# Reshaping a minibinder against orotidine 5'-phosphate decarboxylase

The target was orotidine 5'-phosphate decarboxylase from Gammaproteobacteria.

Target sequence: MKTKKVHSILHNVIDPSSCRLKIGKEMFTRFGPQFVTQLQQQGFDIFLDLKFHDIPNTVARAVAAAADLGVWMVNVHASGGSRMMRAAKESLSSFGKEAPLLTAVTVLTSMDQSDLH

Starting binder: MKKLLKVLKEIAKELGEAGELLARIYEIAIKINPSAFDEPNFTFPAELTFKKTPDRYIKIRFGDGKVRVEVFYADPNNPRTEIFEYLLN

Structure prediction before any mutation:
Amino acid sequence: MKTKKVHSILHNVIDPSSCRLKIGKEMFTRFGPQFVTQLQQQGFDIFLDLKFHDIPNTVARAVAAAADLGVWMVNVHASGGSRMMRAAKESLSSFGKEAPLLTAVTVLTSMDQSDLH
Amino acid sequence: MKKLLKVLKEIAKELGEAGELLARIYEIAIKINPSAFDEPNFTFPAELTFKKTPDRYIKIRFGDGKVRVEVFYADPNNPRTEIFEYLLN
């Protein structure tokens, strides 16, 4: 299997508003919320990929905090159950159109099988 | 630190617009937490997707004395991954 190099790959990607940046636990821990807000000021849409998983009230407060940052998308673990996921969704009700997308991650396969998805 | 910015400018010349976006992301990160870049085994895992070509995404990692850029194409007619590495020396 041959790996192509460099010149054919990254056409027409200058405008941050044309792309989305995923920020996970390590990036968020090291650079914090001001990294998120400054990137958004540059035009990036931010997917805050922290996969919240805790008791319902804690997750609701975390999701609301992400909404306060103005992120495009935030997620939780589906394994946290319906009460947690409902609390998370309800925490966004006051944000209206400014609310992030809220998704739930399922753990059907381990990341060591990540080649399958 | 000055070595990484120099490499990112060289990447911008070779990768074009994507290299410029990488440089912008890095400049923000290093202003916020410069000491993170001094830690051993630090990586800067950034993942970009594009609104016009959602079947293509880019993973970028700084670390181990290099910048590694992986471009994934999920095009069903020609699925592939391309890997680029640049030394930070």

Every structure here was computed, and every effect came from comparing modelled interfaces rather than from measurement.

## Round 1: P45E

Let's begin in the binder's first strand, where Pro45 rested against the target's Met27. With glutamate there, computed binding went up.

Glu45 made no lasting contact, so the interface offered no clear explanation. Perhaps the strand did better without proline's constrained backbone. This became the working design.

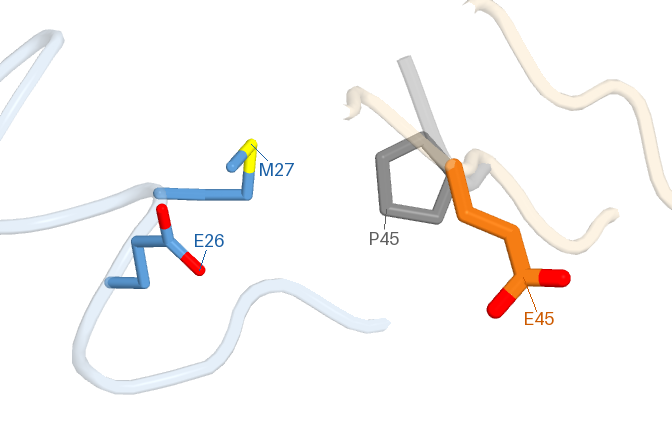
P45E beside target Glu26 and Met27, with the old side chain gray, the new one orange and target residues blue. In every panel, a dashed line is a polar contact in that particular model; the text counts only contacts that most of the models share.

## Round 2: L5M/F42V

The binder's Leu5 had no steady partner, while its loop residue Phe42 touched target Arg30 and Phe31. Replacing both gave a predicted gain.

Met5 also stayed clear of the target. Val42 kept only Arg30, and binder Ala36 picked up Phe31. Neither replacement could be credited alone, and both joined the working design.

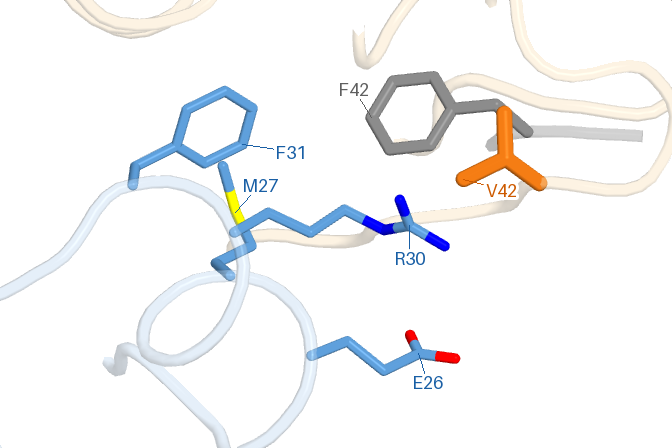
F42V with target Glu26, Met27, Arg30 and Phe31.

## Round 3: F37Y

Next came Phe37, in the binder's third helix, lying against target Phe31. Tyrosine was predicted to diminish binding sharply.

Tyr37 lost that contact, and the binder shifted. The added hydroxyl may have been hard to accommodate at this nonpolar spot. Phe37 stayed.

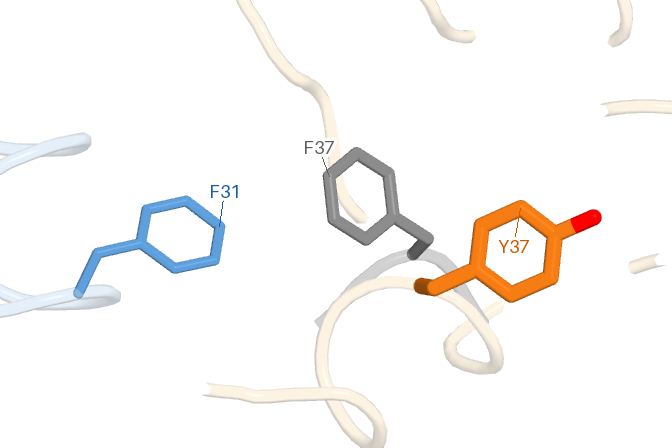
F37Y and target Phe31.

## Round 4: A29S

In the binder's second helix, Ala29 nestled against target Phe31 and Phe35. The serine variant was far less likely to bind, by the model.

It could not be placed reliably on the target. Burying a hydroxyl against aromatic rings was probably costly, and the replacement was dropped.

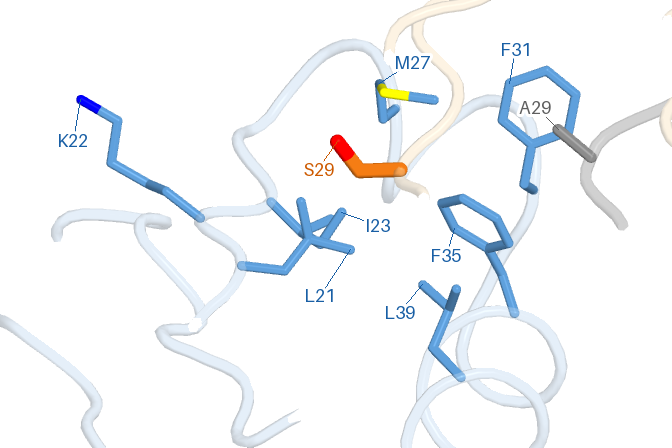
A29S laid onto the earlier pose, among target residues including Met27, Phe31 and Phe35.

## Round 5: L15Q/A46V

Here the binder's helical Leu15 touched target Val6, and its strand residue Ala46 grazed target Leu21, Lys22 and Met27. Computed binding fell steeply with the pair of replacements.

In a shifted pose, Gln15 hydrogen-bonded to the backbone of target Leu10 and His11, and Val46 met target Leu21. The new bonds apparently did not compensate for the rearrangement, whichever replacement caused it. Neither was kept.

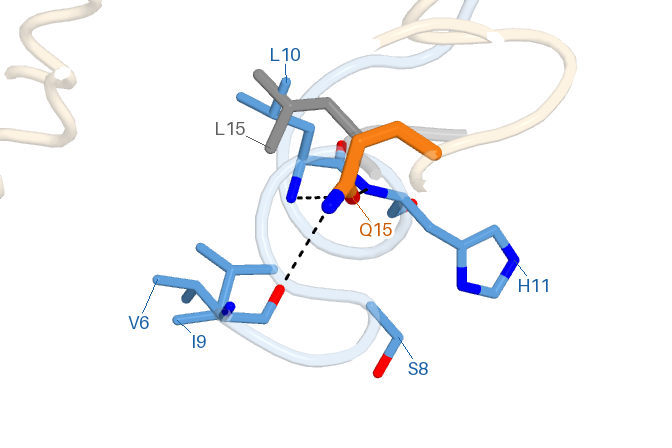
L15Q near target Val6, Leu10 and His11, with the old binder laid onto the new pose.

## Round 6: E14D/K51Q

Binder Glu14 hydrogen-bonded to target Thr3. Binder Lys51, just past the first strand, bonded to the backbone of target Ser17 and Ser18 and formed a salt bridge with Asp45. Changing both brought a large predicted loss.

Asp14 lost its partner, and Gln51 held Ser18 but gave up Ser17 and Asp45. Either loss could have mattered. The working design stood.

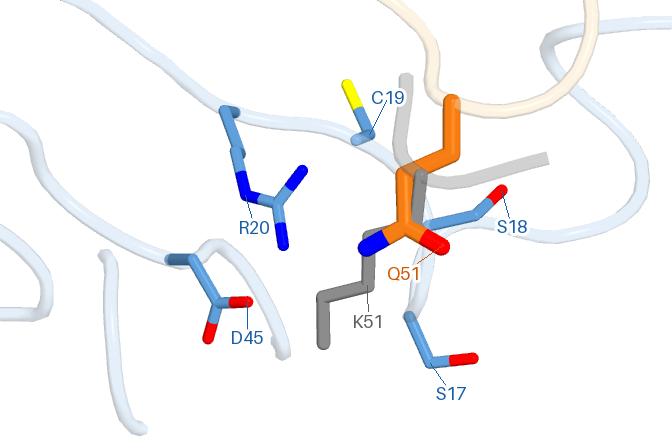
K51Q with target Ser17, Ser18, Arg20 and Asp45.

## Round 7: L21V/L48W

Now consider two binder leucines. Helical Leu21 touched target Ile14, Asp15, Pro16 and Phe44, while strand residue Leu48 touched target Cys19, Leu21 and Phe44. The double replacement was predicted to diminish binding greatly.

The binder moved, leaving Val21 with only target Phe44 and Trp48 with only target Leu21. Shrinking one side chain while enlarging the other likely spoiled their shared packing. Both leucines remained.

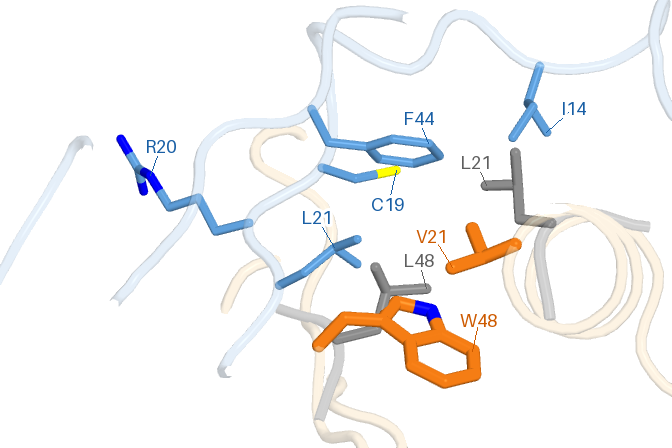
L21V/L48W near target Ile14, Cys19, Leu21 and Phe44, with the old binder laid onto the new pose.

## Round 8: K51L

We return to binder Lys51, the partner of target Ser17, Ser18 and Asp45, this time changed alone. Leucine sent computed binding far down.

Like glutamine, it kept the Ser18 backbone bond and the packing on Arg20, but lost Ser17 and Asp45. That pattern suggested that lysine's charged tip mattered. Lys51 was retained.

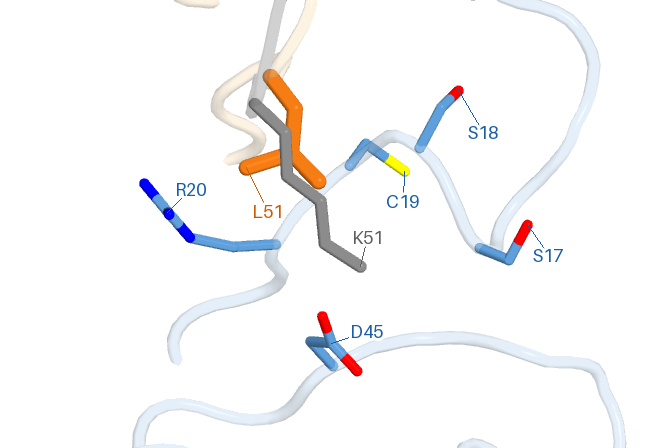
K51L with target Ser17, Ser18, Arg20 and Asp45.

## Round 9: E47D

Glu47, in the binder's first strand, held target Lys22 through both a backbone hydrogen bond and a salt bridge. Aspartate made the design much less likely to bind, by the model.

Both interactions survived, so the local contacts did not explain the drop. Aspartate's shorter reach or weaker preference for strands may have contributed. It was set aside.

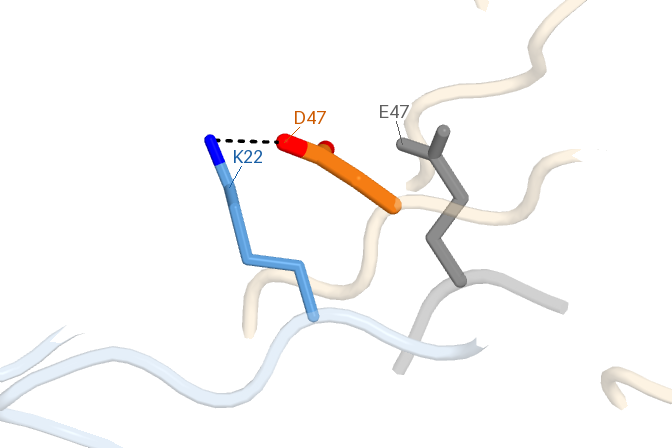
E47D and target Lys22.

## Round 10: E47K

The same binder glutamate, paired with target Lys22, next became lysine. The result was a heavy predicted loss.

The backbone bond persisted, but the salt bridge vanished, leaving like charges side by side. Taken with the aspartate result, this suggested a need for both glutamate's charge and its shape. Glu47 stayed.

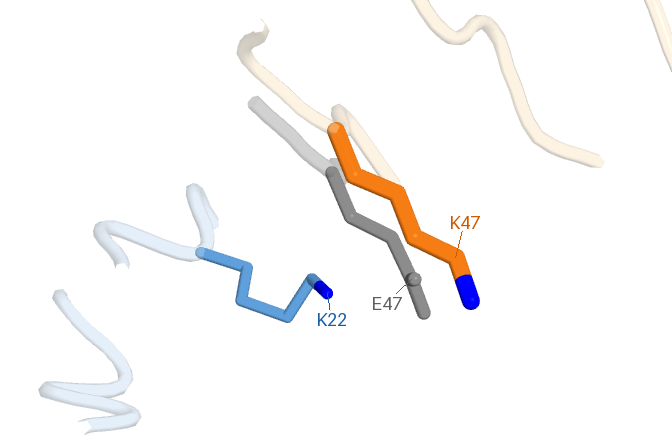
E47K and target Lys22.

## Round 11: F50P

Further along that strand, binder Phe50 touched target Ile14 and Cys19. With proline in its place, computed binding dropped sharply.

Pro50 reached only Cys19. It removed a large hydrophobic surface and probably strained a strand that paired with the target's own. The working design was unchanged.

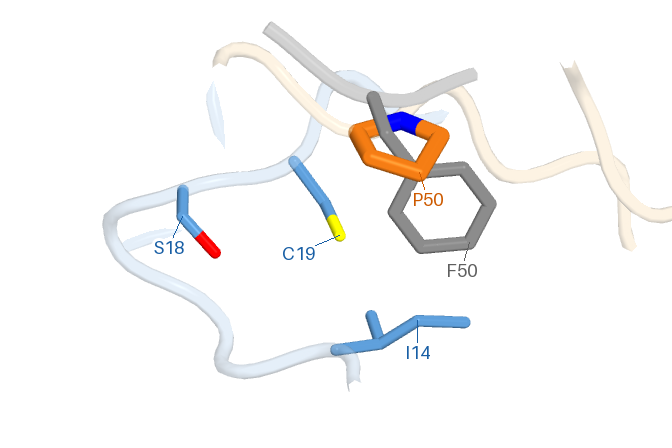
F50P with target Ile14, Ser18 and Cys19.

## Round 12: L48F

Binder Leu48, seated against target Cys19, Leu21 and Phe44, was now replaced by itself. Phenylalanine was predicted to diminish binding severely.

The pose shifted, and the ring merely brushed target Cys19, Arg20 and Phe44. As with tryptophan, an aromatic side chain seemed too bulky here. Leu48 was kept.

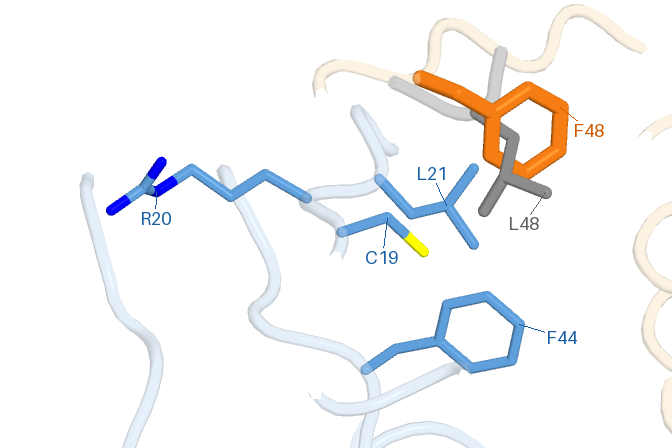
L48F among target Cys19, Arg20, Leu21 and Phe44.

## Round 13: I28L/F84R

In the binder's second helix, Ile28 lay against target Phe35, Gln38 and Gln42. In its fourth strand, Phe84 touched target Val6. Computed binding went down when both were replaced.

Leu28 traded Gln42 for Leu39, and Arg84 found no steady partner. Lost hydrophobic contact at position 84 was a plausible cause, though it was not isolated. Neither replacement went forward.

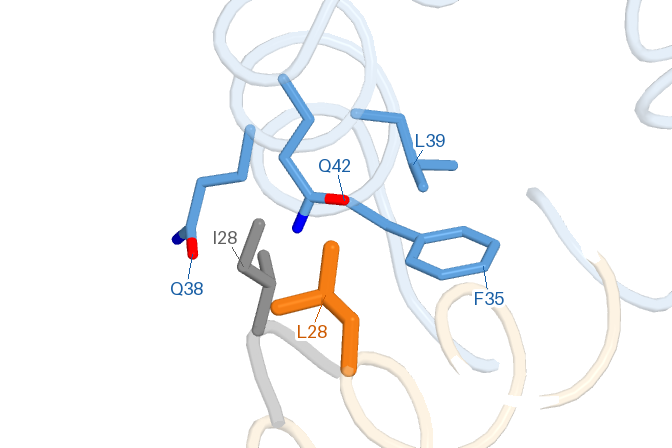
I28L with target Phe35, Gln38, Leu39 and Gln42.

## Round 14: L15H/T49M

This round paired binder Leu15, which touched target Val6, with binder Thr49, which made a backbone hydrogen bond to target Arg20. The variant was far less likely to bind, by the model.

The binder shifted and His15 had no lasting contact, while Met49 kept the bond and added packing on Arg20. Position 15 may have needed a nonpolar side chain, but this round could not separate the replacements. The pair was dropped.

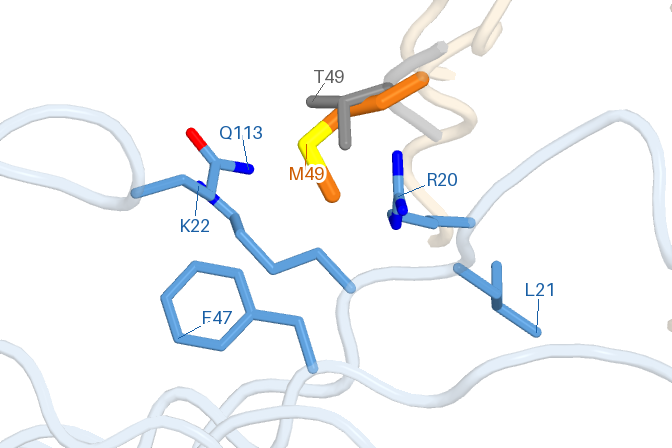
T49M near target Arg20, Lys22 and Phe47, with the old binder laid onto the new pose.

## Round 15: T49M

Binder Thr49, with its backbone bond to target Arg20, was then changed alone. Methionine was predicted to boost binding.

Met49 preserved the bond and lay across target Arg20, Lys22 and Phe47. Its long, flexible side chain likely covered nonpolar surface beyond threonine's reach. This also pointed to L15H as the liability in the previous round. T49M entered the working design.

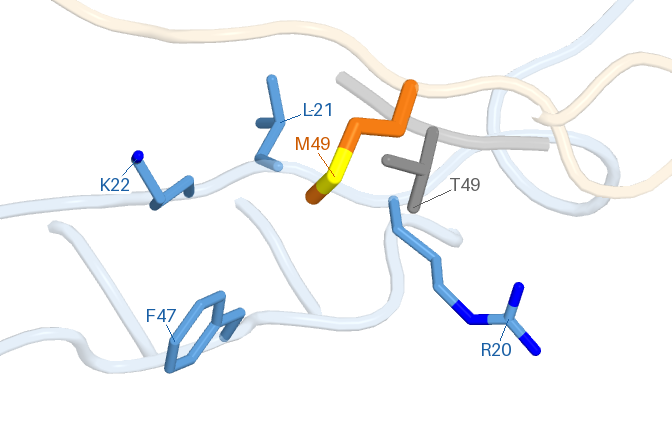
T49M with target Arg20, Leu21, Lys22 and Phe47.

## Round 16: F37L

Back in the third helix, binder Phe37, against target Phe31, became leucine. A large predicted loss followed.

Leu37 still touched Phe31, though contacts elsewhere slipped, including binder Arg24 with target Gln42. Since tyrosine had also fared badly, the site seemed to prefer an aromatic ring without a polar group. Phe37 remained.

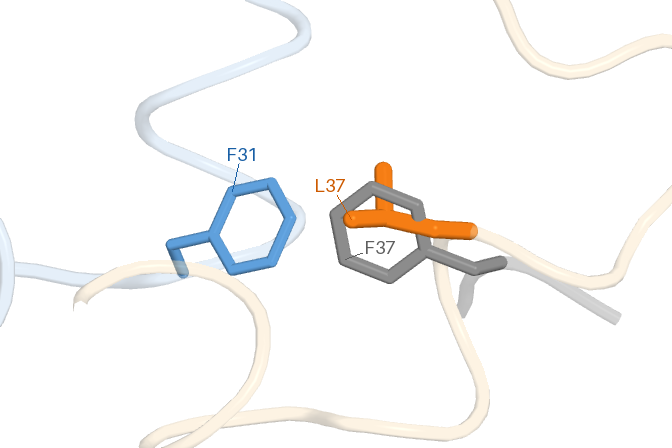
F37L and target Phe31.

## The resulting design

The best design carried L5M/F42V/P45E/T49M. Its modelled interface was confident, and its predicted binding was far better than at the start.

Final sequence: MKKLMKVLKEIAKELGEAGELLARIYEIAIKINPSAFDEPNVTFEAELMFKKTPDRYIKIRFGDGKVRVEVFYADPNNPRTEIFEYLLN

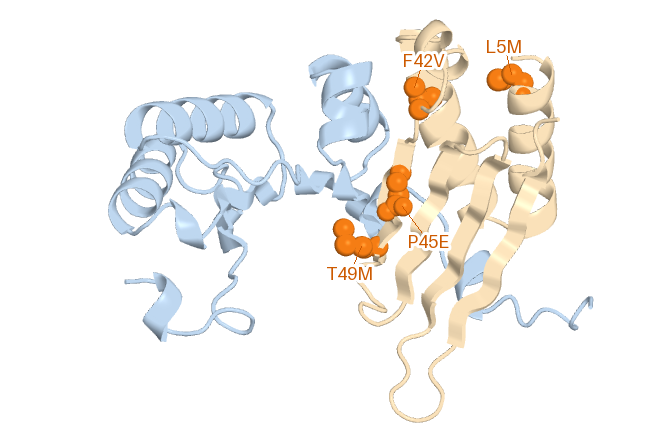
The final complex, with the target pale blue, the binder pale orange and changed side chains as orange spheres.

## What this target wants

So what should we take away? The predictions favored a binder strand paired with the target's backbone at Ser18, Arg20 and Lys22. Along it, they favored Glu47 facing target Lys22, Leu48 fitting against target Cys19, Leu21 and Phe44, Met49 reaching target Phe47, a bulky Phe50 beside target Cys19, and Lys51 bridging to target Asp45.

They also favored close nonpolar packing around target Phe31 and Phe35, supplied by the binder's small Ala29 and aromatic Phe37. Binder Leu15, near target Val6 and Leu10, appeared best left hydrophobic, although it was only changed in pairs.

The predictions argued against hydroxyls at binder positions 29 and 37, leucine at 37, proline in the pairing strand, aromatic bulk at 48, a shorter or positive side chain at 47, and loss of the charge at 51.